Side-chain changes in a minibinder against Cas2

The binder covers a surface of bacterial Cas2, a CRISPR-associated endoribonuclease, where strands and loops expose hydrophobic side chains and helices contribute arginine and lysine. The binder has 72 residues and lays two helices against this surface.

Target sequence: MDTEKYKMGWLIVAFDLPVLTPAQRKAATDFRKYLLDDGYLMVQFSVYARPCVSFARQETHIERLKKAIPPEGSIRAIFVTRAQWERSFVMTGSPAAPTNPEEIPEQMQFW

Starting binder sequence: SNLTDEEIDMLRTLLRLGIGQVKDVEDKIQDLKDNGDDGDEEVIDMIAYYTEQKEELEDRIREIIDTLEAAQ

The structures and binding effects described here are all computed, and none is an experimental measurement. Each candidate is made from the incumbent, the best design so far, and compared with it. Changes are always to the binder.

Is L14I a help, a hindrance or neither for binding? A hindrance, by prediction, so the starting design stays. Leu14, on the binder's first helix, rests against target Trp10 and Leu41. With isoleucine, the binder cannot be placed reliably. The two side chains are similarly hydrophobic, which suggests that shape matters here.

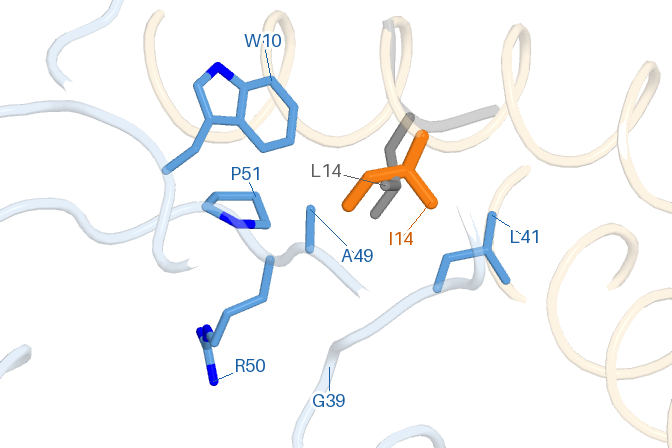
L14I laid onto the earlier pose, with the old side chain gray, the new one orange, and target residues including Trp10 and Leu41 blue. In every panel, a dashed line is a polar contact in that particular model; the text follows the consensus of the predictions, so the two can differ.

Does L57E make this a weaker binder? Yes, it is predicted to be weaker, and the change is dropped. Leu57, on the binder's second helix, meets target Leu41 and Met42. The candidate's pose is uncertain, but burying a charge against these nonpolar side chains is probably costly.

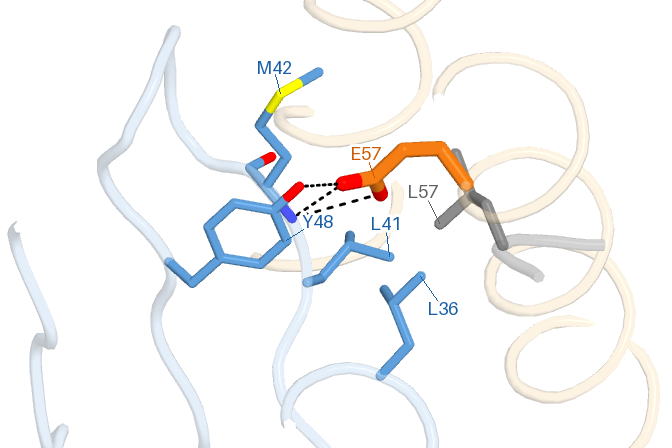
L57E beside target Leu36, Leu41 and Met42.

If you tried M10N, what would you anticipate? A decline in predicted binding, so methionine stays. Binder Met10 nestles among target Met8, Gly9, Trp10, Pro51 and Arg82. No dependable pose emerges with asparagine, which may be too short and polar to fill that space.

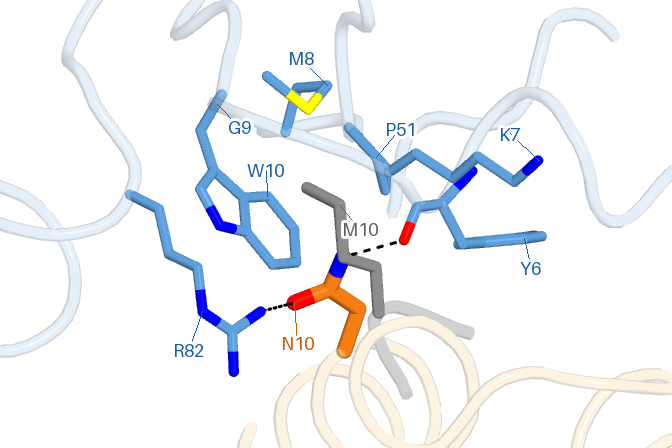
M10N among target Met8, Trp10, Pro51 and Arg82.

What is your verdict on R60A: help, hindrance or neither? A predicted hindrance, and it is set aside. Binder Arg60 lies along target Leu36 and Leu41. The alanine candidate has no trustworthy placement, though a lone methyl group would presumably fall short of both leucines.

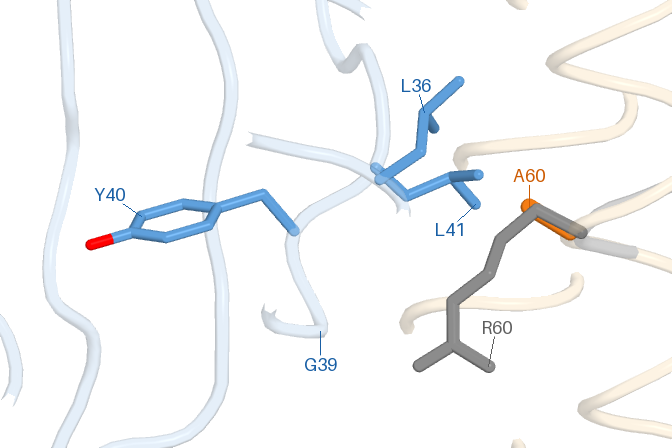
R60A laid onto the earlier pose, near target Leu36 and Leu41.

Would E56D weaken binding? No, predicted binding is in fact far stronger, and this candidate becomes the incumbent. Binder Glu56 forms a salt bridge with target Arg32 and touches Lys33 and Leu36. Aspartate, one carbon shorter, pairs with target Lys33 instead and leaves the other two.

Elsewhere, binder Glu6, Glu7 and Ile61 gain packing against target Arg82, Met8 and Leu41, respectively. The shorter acid may let both helices settle more closely while still meeting a positive charge.

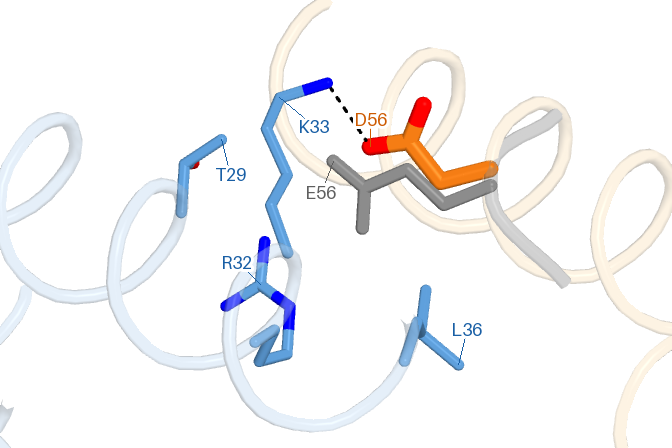
E56D with target Arg32, Lys33 and Leu36.

What outcome would you expect from M10D? A steep decline in computed binding, so it is not kept. Aspartate forms a salt bridge with target Arg82 and still touches Pro51, but gives up methionine's contacts with Met8, Gly9 and Trp10. Binder Lys28 gains contact with target Phe45, while binder Glu7 leaves target Met8 and binder Asp56 loses its salt bridge. A charge pair seems a poor substitute for the hydrophobic packing.

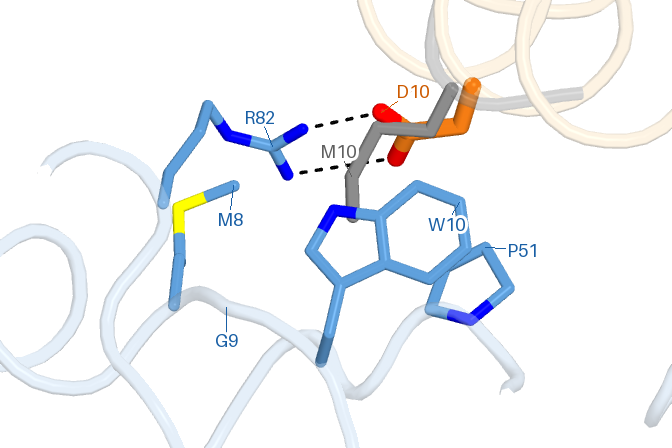
M10D with target Trp10, Pro51 and Arg82.

Does E7Y+G18I help, hinder or do neither? It hinders greatly in the prediction, and the incumbent stands. Binder Glu7 rests on target Met8, whereas tyrosine only grazes Trp10 and Pro51. Binder Gly18 skims target Leu41 and Met42, and isoleucine does no more than skim Met42 and Val43. The binder shifts, gaining contacts with target Phe45 but losing packing on Met8 and a salt bridge to Arg82. Added bulk at either position could be responsible.

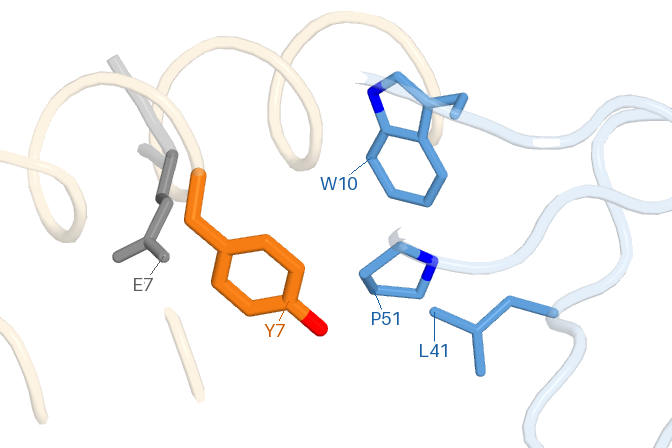
E7Y near target Trp10 and Pro51, with the old binder laid onto the new pose.

Is the binder weaker with M10T? Yes, far weaker as modelled, and the change is rejected. The pose is too uncertain to show what becomes of methionine's contacts around target Trp10 and Pro51. Like asparagine and aspartate, threonine is shorter and more polar than methionine, so the site appears to need a long nonpolar side chain.

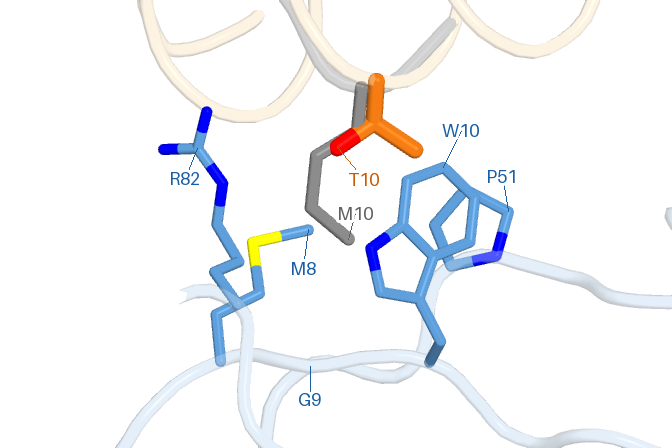
M10T laid onto the earlier pose, among target Met8, Trp10 and Pro51.

If you tried L14Y+Y49W, what would follow? A large predicted decline, so neither change is kept. In the incumbent, Leu14 touches target Trp10, Leu41 and Ala49. Binder Tyr49 sits against target Val19, Arg25 and Ala28 and hydrogen-bonds to Arg32. Either larger replacement could crowd its site, but without a reliable pose the cause remains open.

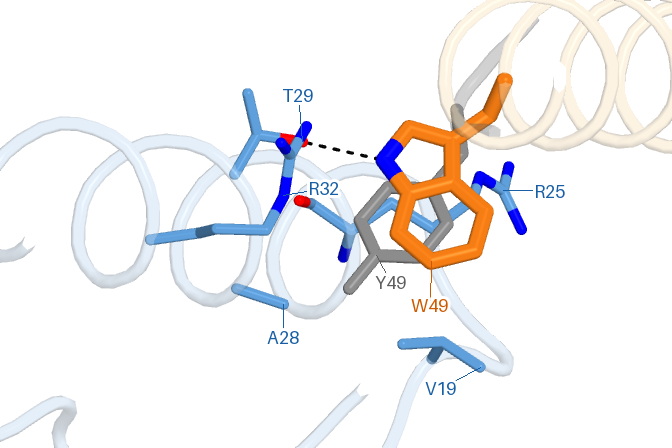
Y49W with target Val19, Arg25, Ala28 and Arg32.

Would you call D9T+Y49F a help, a hindrance or neither? A hindrance to predicted binding, and the pair is dropped. Binder position 9 only brushes target Arg82, as either aspartate or threonine. Phenylalanine keeps the ring's packing on target Val19, Arg25 and Ala28 but lacks the hydroxyl that bonds to Arg32. That loss is a plausible cause, although this pair alone cannot establish it.

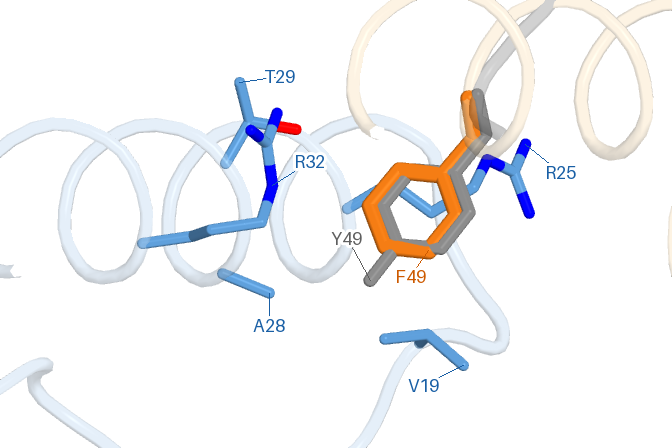
Y49F beside target Val19, Arg25 and Arg32.

Does Q21M+L57K give a weaker binder? Yes, a much weaker one by prediction, and the incumbent remains. Binder Gln21 contacts target Met42, Val43 and Gln44 and hydrogen-bonds to the Val43 backbone, while binder Leu57 rests on target Met42. The candidate cannot be positioned with confidence. A charge at position 57 may be unwelcome, as L57E suggests, but the two effects cannot be separated.

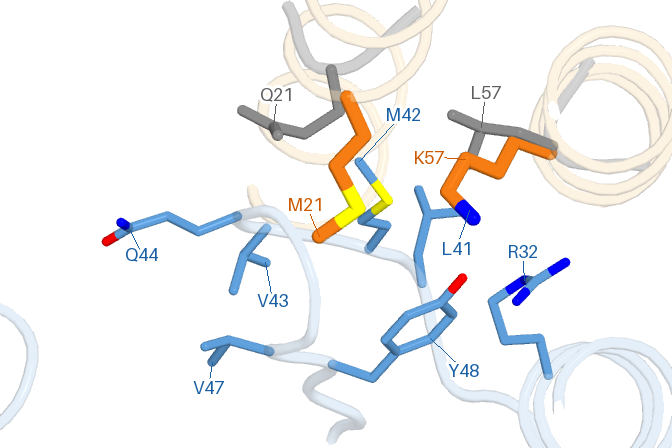
Q21M+L57K laid onto the earlier pose, near target Leu41, Met42, Val43 and Gln44.

What would you anticipate from L17F+Y50E? Essentially no difference in predicted binding, so the incumbent is retained. At binder position 17, phenylalanine keeps leucine's contact with target Val43 and also reaches Trp85. At position 50, glutamate gives up tyrosine's faint touch on target Phe45. Binder Lys28 and Gln53 gain contacts with target Phe45 and Met42, respectively. The changes may each be neutral, or they may cancel.

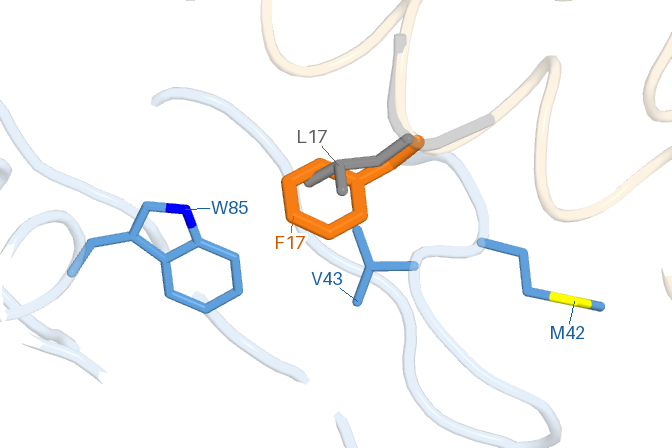
L17F with target Met42, Val43 and Trp85.

How would you judge G18A+Y49F: help, hindrance or neither? A major hindrance in the model, and it goes no further. Alanine loses glycine's light contact with target Leu41 and Met42. Phenylalanine keeps target Val19 and Arg25 but loses Ala28 and the bond to Arg32. The binder shifts, bringing its Gln53 onto target Phe45 and taking its Glu6, Glu7 and Met10 off target Met8. E7Y+G18I moves similarly, hinting that binder position 18 has little room for a side chain.

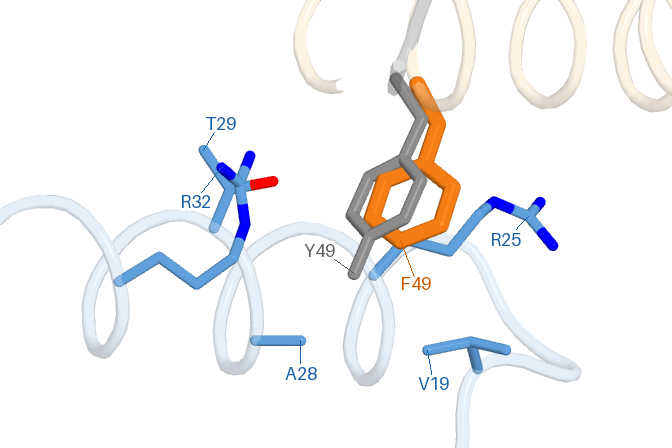
Y49F among target Val19, Arg25, Ala28 and Arg32.

Does T13E weaken the binder? It is predicted to be just equivalent, and is not carried forward. Threonine and glutamate both lie against target Trp10, so this contact seems able to accommodate a longer, charged side chain.

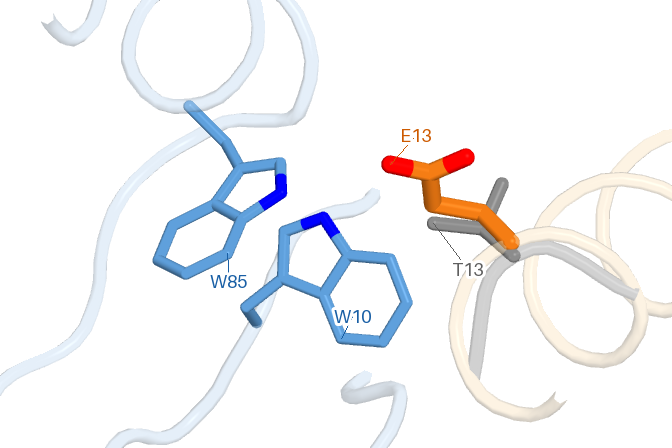
T13E beside target Trp10 and Trp85.

If you tried Y49D, how would binding respond? With a sharp predicted decline, so tyrosine stays. Aspartate makes a salt bridge with target Arg32, but the ring's packing on Val19, Arg25 and Ala28 disappears. Binder Asp45 also loses its salt bridge to target Arg25, and packing on target Gln44 and Lys33 is lost. Again, a new charge pair apparently cannot repay the loss of a large, well-fitted side chain.

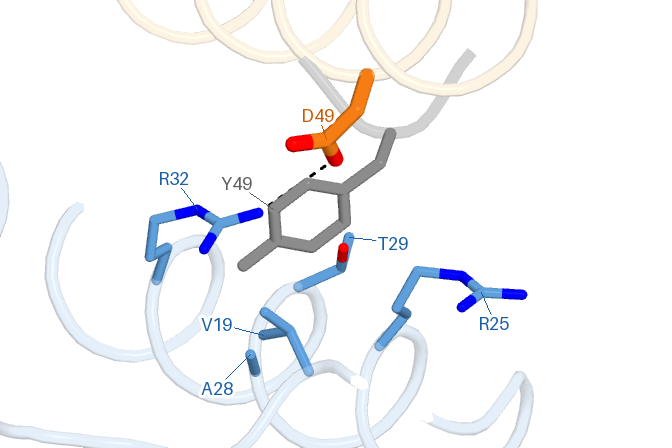
Y49D with target Val19, Arg25 and Arg32.

Is Y49F on its own a help, a hindrance or neither? A hindrance, as computed, and it is not adopted. The ring still meets target Val19, Arg25 and Ala28, and only the hydrogen bond to Arg32 goes, which points to a real role for the hydroxyl. This could account for the D9T+Y49F result, and suggests that G18A adds to the larger decline of G18A+Y49F.

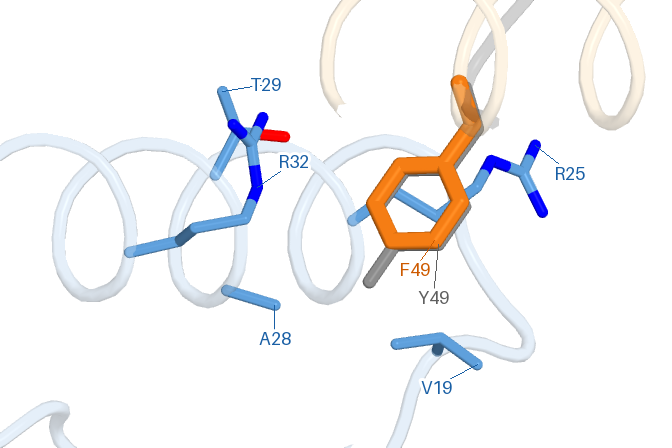
Y49F near target Ala28, Thr29 and Arg32.

Would Q53M+R60K make a weaker binder? No, a stronger one by prediction, and the pair joins the incumbent. Methionine keeps glutamine's contact with target Arg32 and adds Met42. Lysine, like arginine, lies along target Leu36 and Leu41 and hydrogen-bonds to the Leu36 backbone. Binder Lys28 also gains contact with target Phe45. Extra nonpolar packing may explain the gain, but neither change is tested alone.

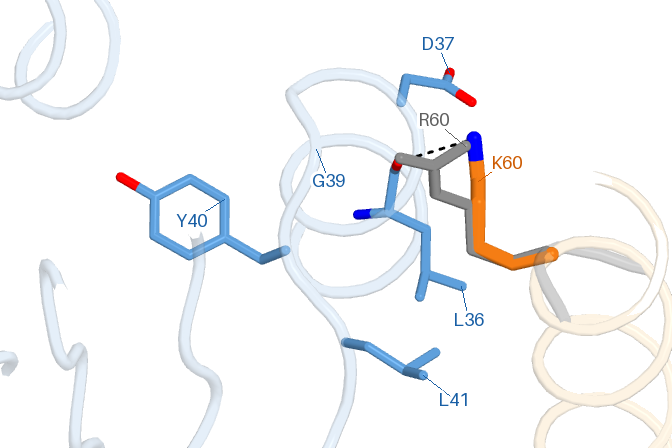
R60K with target Leu36, Gly39 and Leu41.

What outcome would you anticipate for Q21A? An improvement in predicted binding, making this the new incumbent. Alanine gives up glutamine's hydrogen bond to the target Val43 backbone and its contact with Gln44, yet still touches Met42 and Val43. Binder Tyr50 now settles against target Phe45. Perhaps the smaller side chain allows a closer fit that is worth more than the bond.

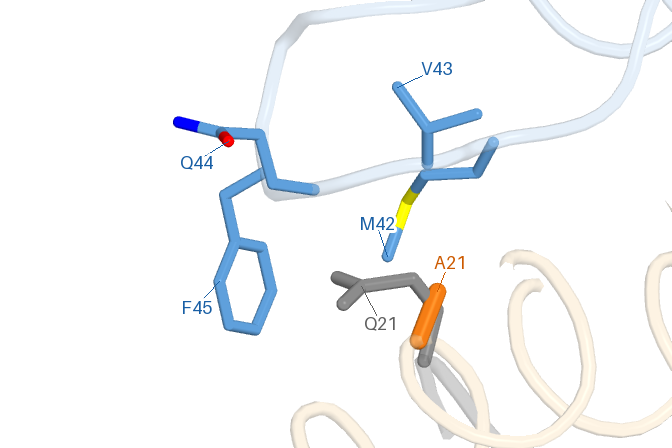
Q21A beside target Met42, Val43, Gln44 and Phe45.

What is your verdict on E7F+L17V: help, hindrance or neither? Neither, really, according to the prediction, so the incumbent stays. Phenylalanine keeps glutamate's contact with target Met8 and adds Pro51, while valine keeps leucine's contact with target Val43 but loses Trp85. Binder Leu14 and Ala21 also lose touch with target Ala49 and Val43, respectively. The gains and losses may balance.

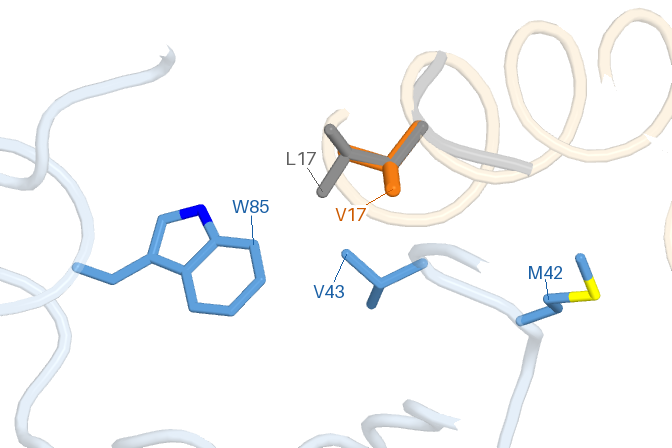
L17V with target Met42, Val43 and Trp85.

The best design overall carries Q21A+Q53M+E56D+R60K. It is predicted to bind far better than the starting design, and its interface is modelled with confidence.

Final binder sequence: SNLTDEEIDMLRTLLRLGIGAVKDVEDKIQDLKDNGDDGDEEVIDMIAYYTEMKEDLEDKIREIIDTLEAAQ

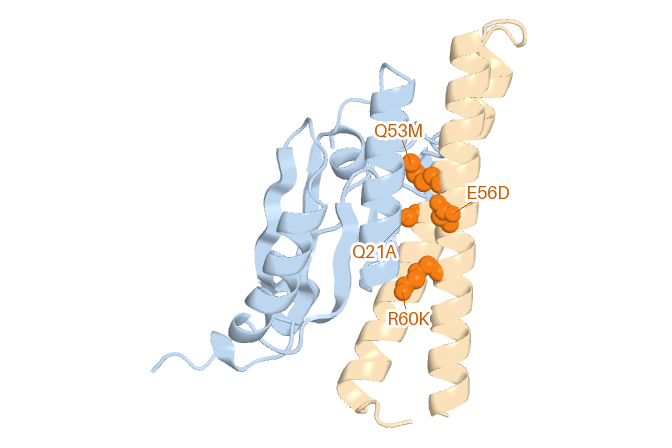
The whole final complex, with the target pale blue, the binder pale orange and the side chains that differ from the start as orange spheres.

On the binder's first helix, the predictions favor a long nonpolar methionine at position 10, among target Met8, Trp10 and Pro51, and leucine at 14 against target Trp10 and Leu41. Small residues suit the stretch facing target Met42 and Val43: alanine at 21 and probably glycine at 18, although the evidence for glycine comes only from paired changes. Position 13 tolerates glutamate, and positions 7, 17 and 50 appear to allow some variety in the pairs tried.

On the second helix, the predictions favor tyrosine at 49, with its ring against target Val19 and Arg25 and its hydroxyl bonded to Arg32. They also favor a short acid at 56 to meet target Lys33, leucine at 57 against target Met42, and methionine at 53 together with a lysine at 60 that reaches target Leu36 and Leu41. The changes to avoid are short polar residues at 10, isoleucine at 14, a charge at 57, alanine at 60, and any trade of the packing at 10 or 49 for a salt bridge.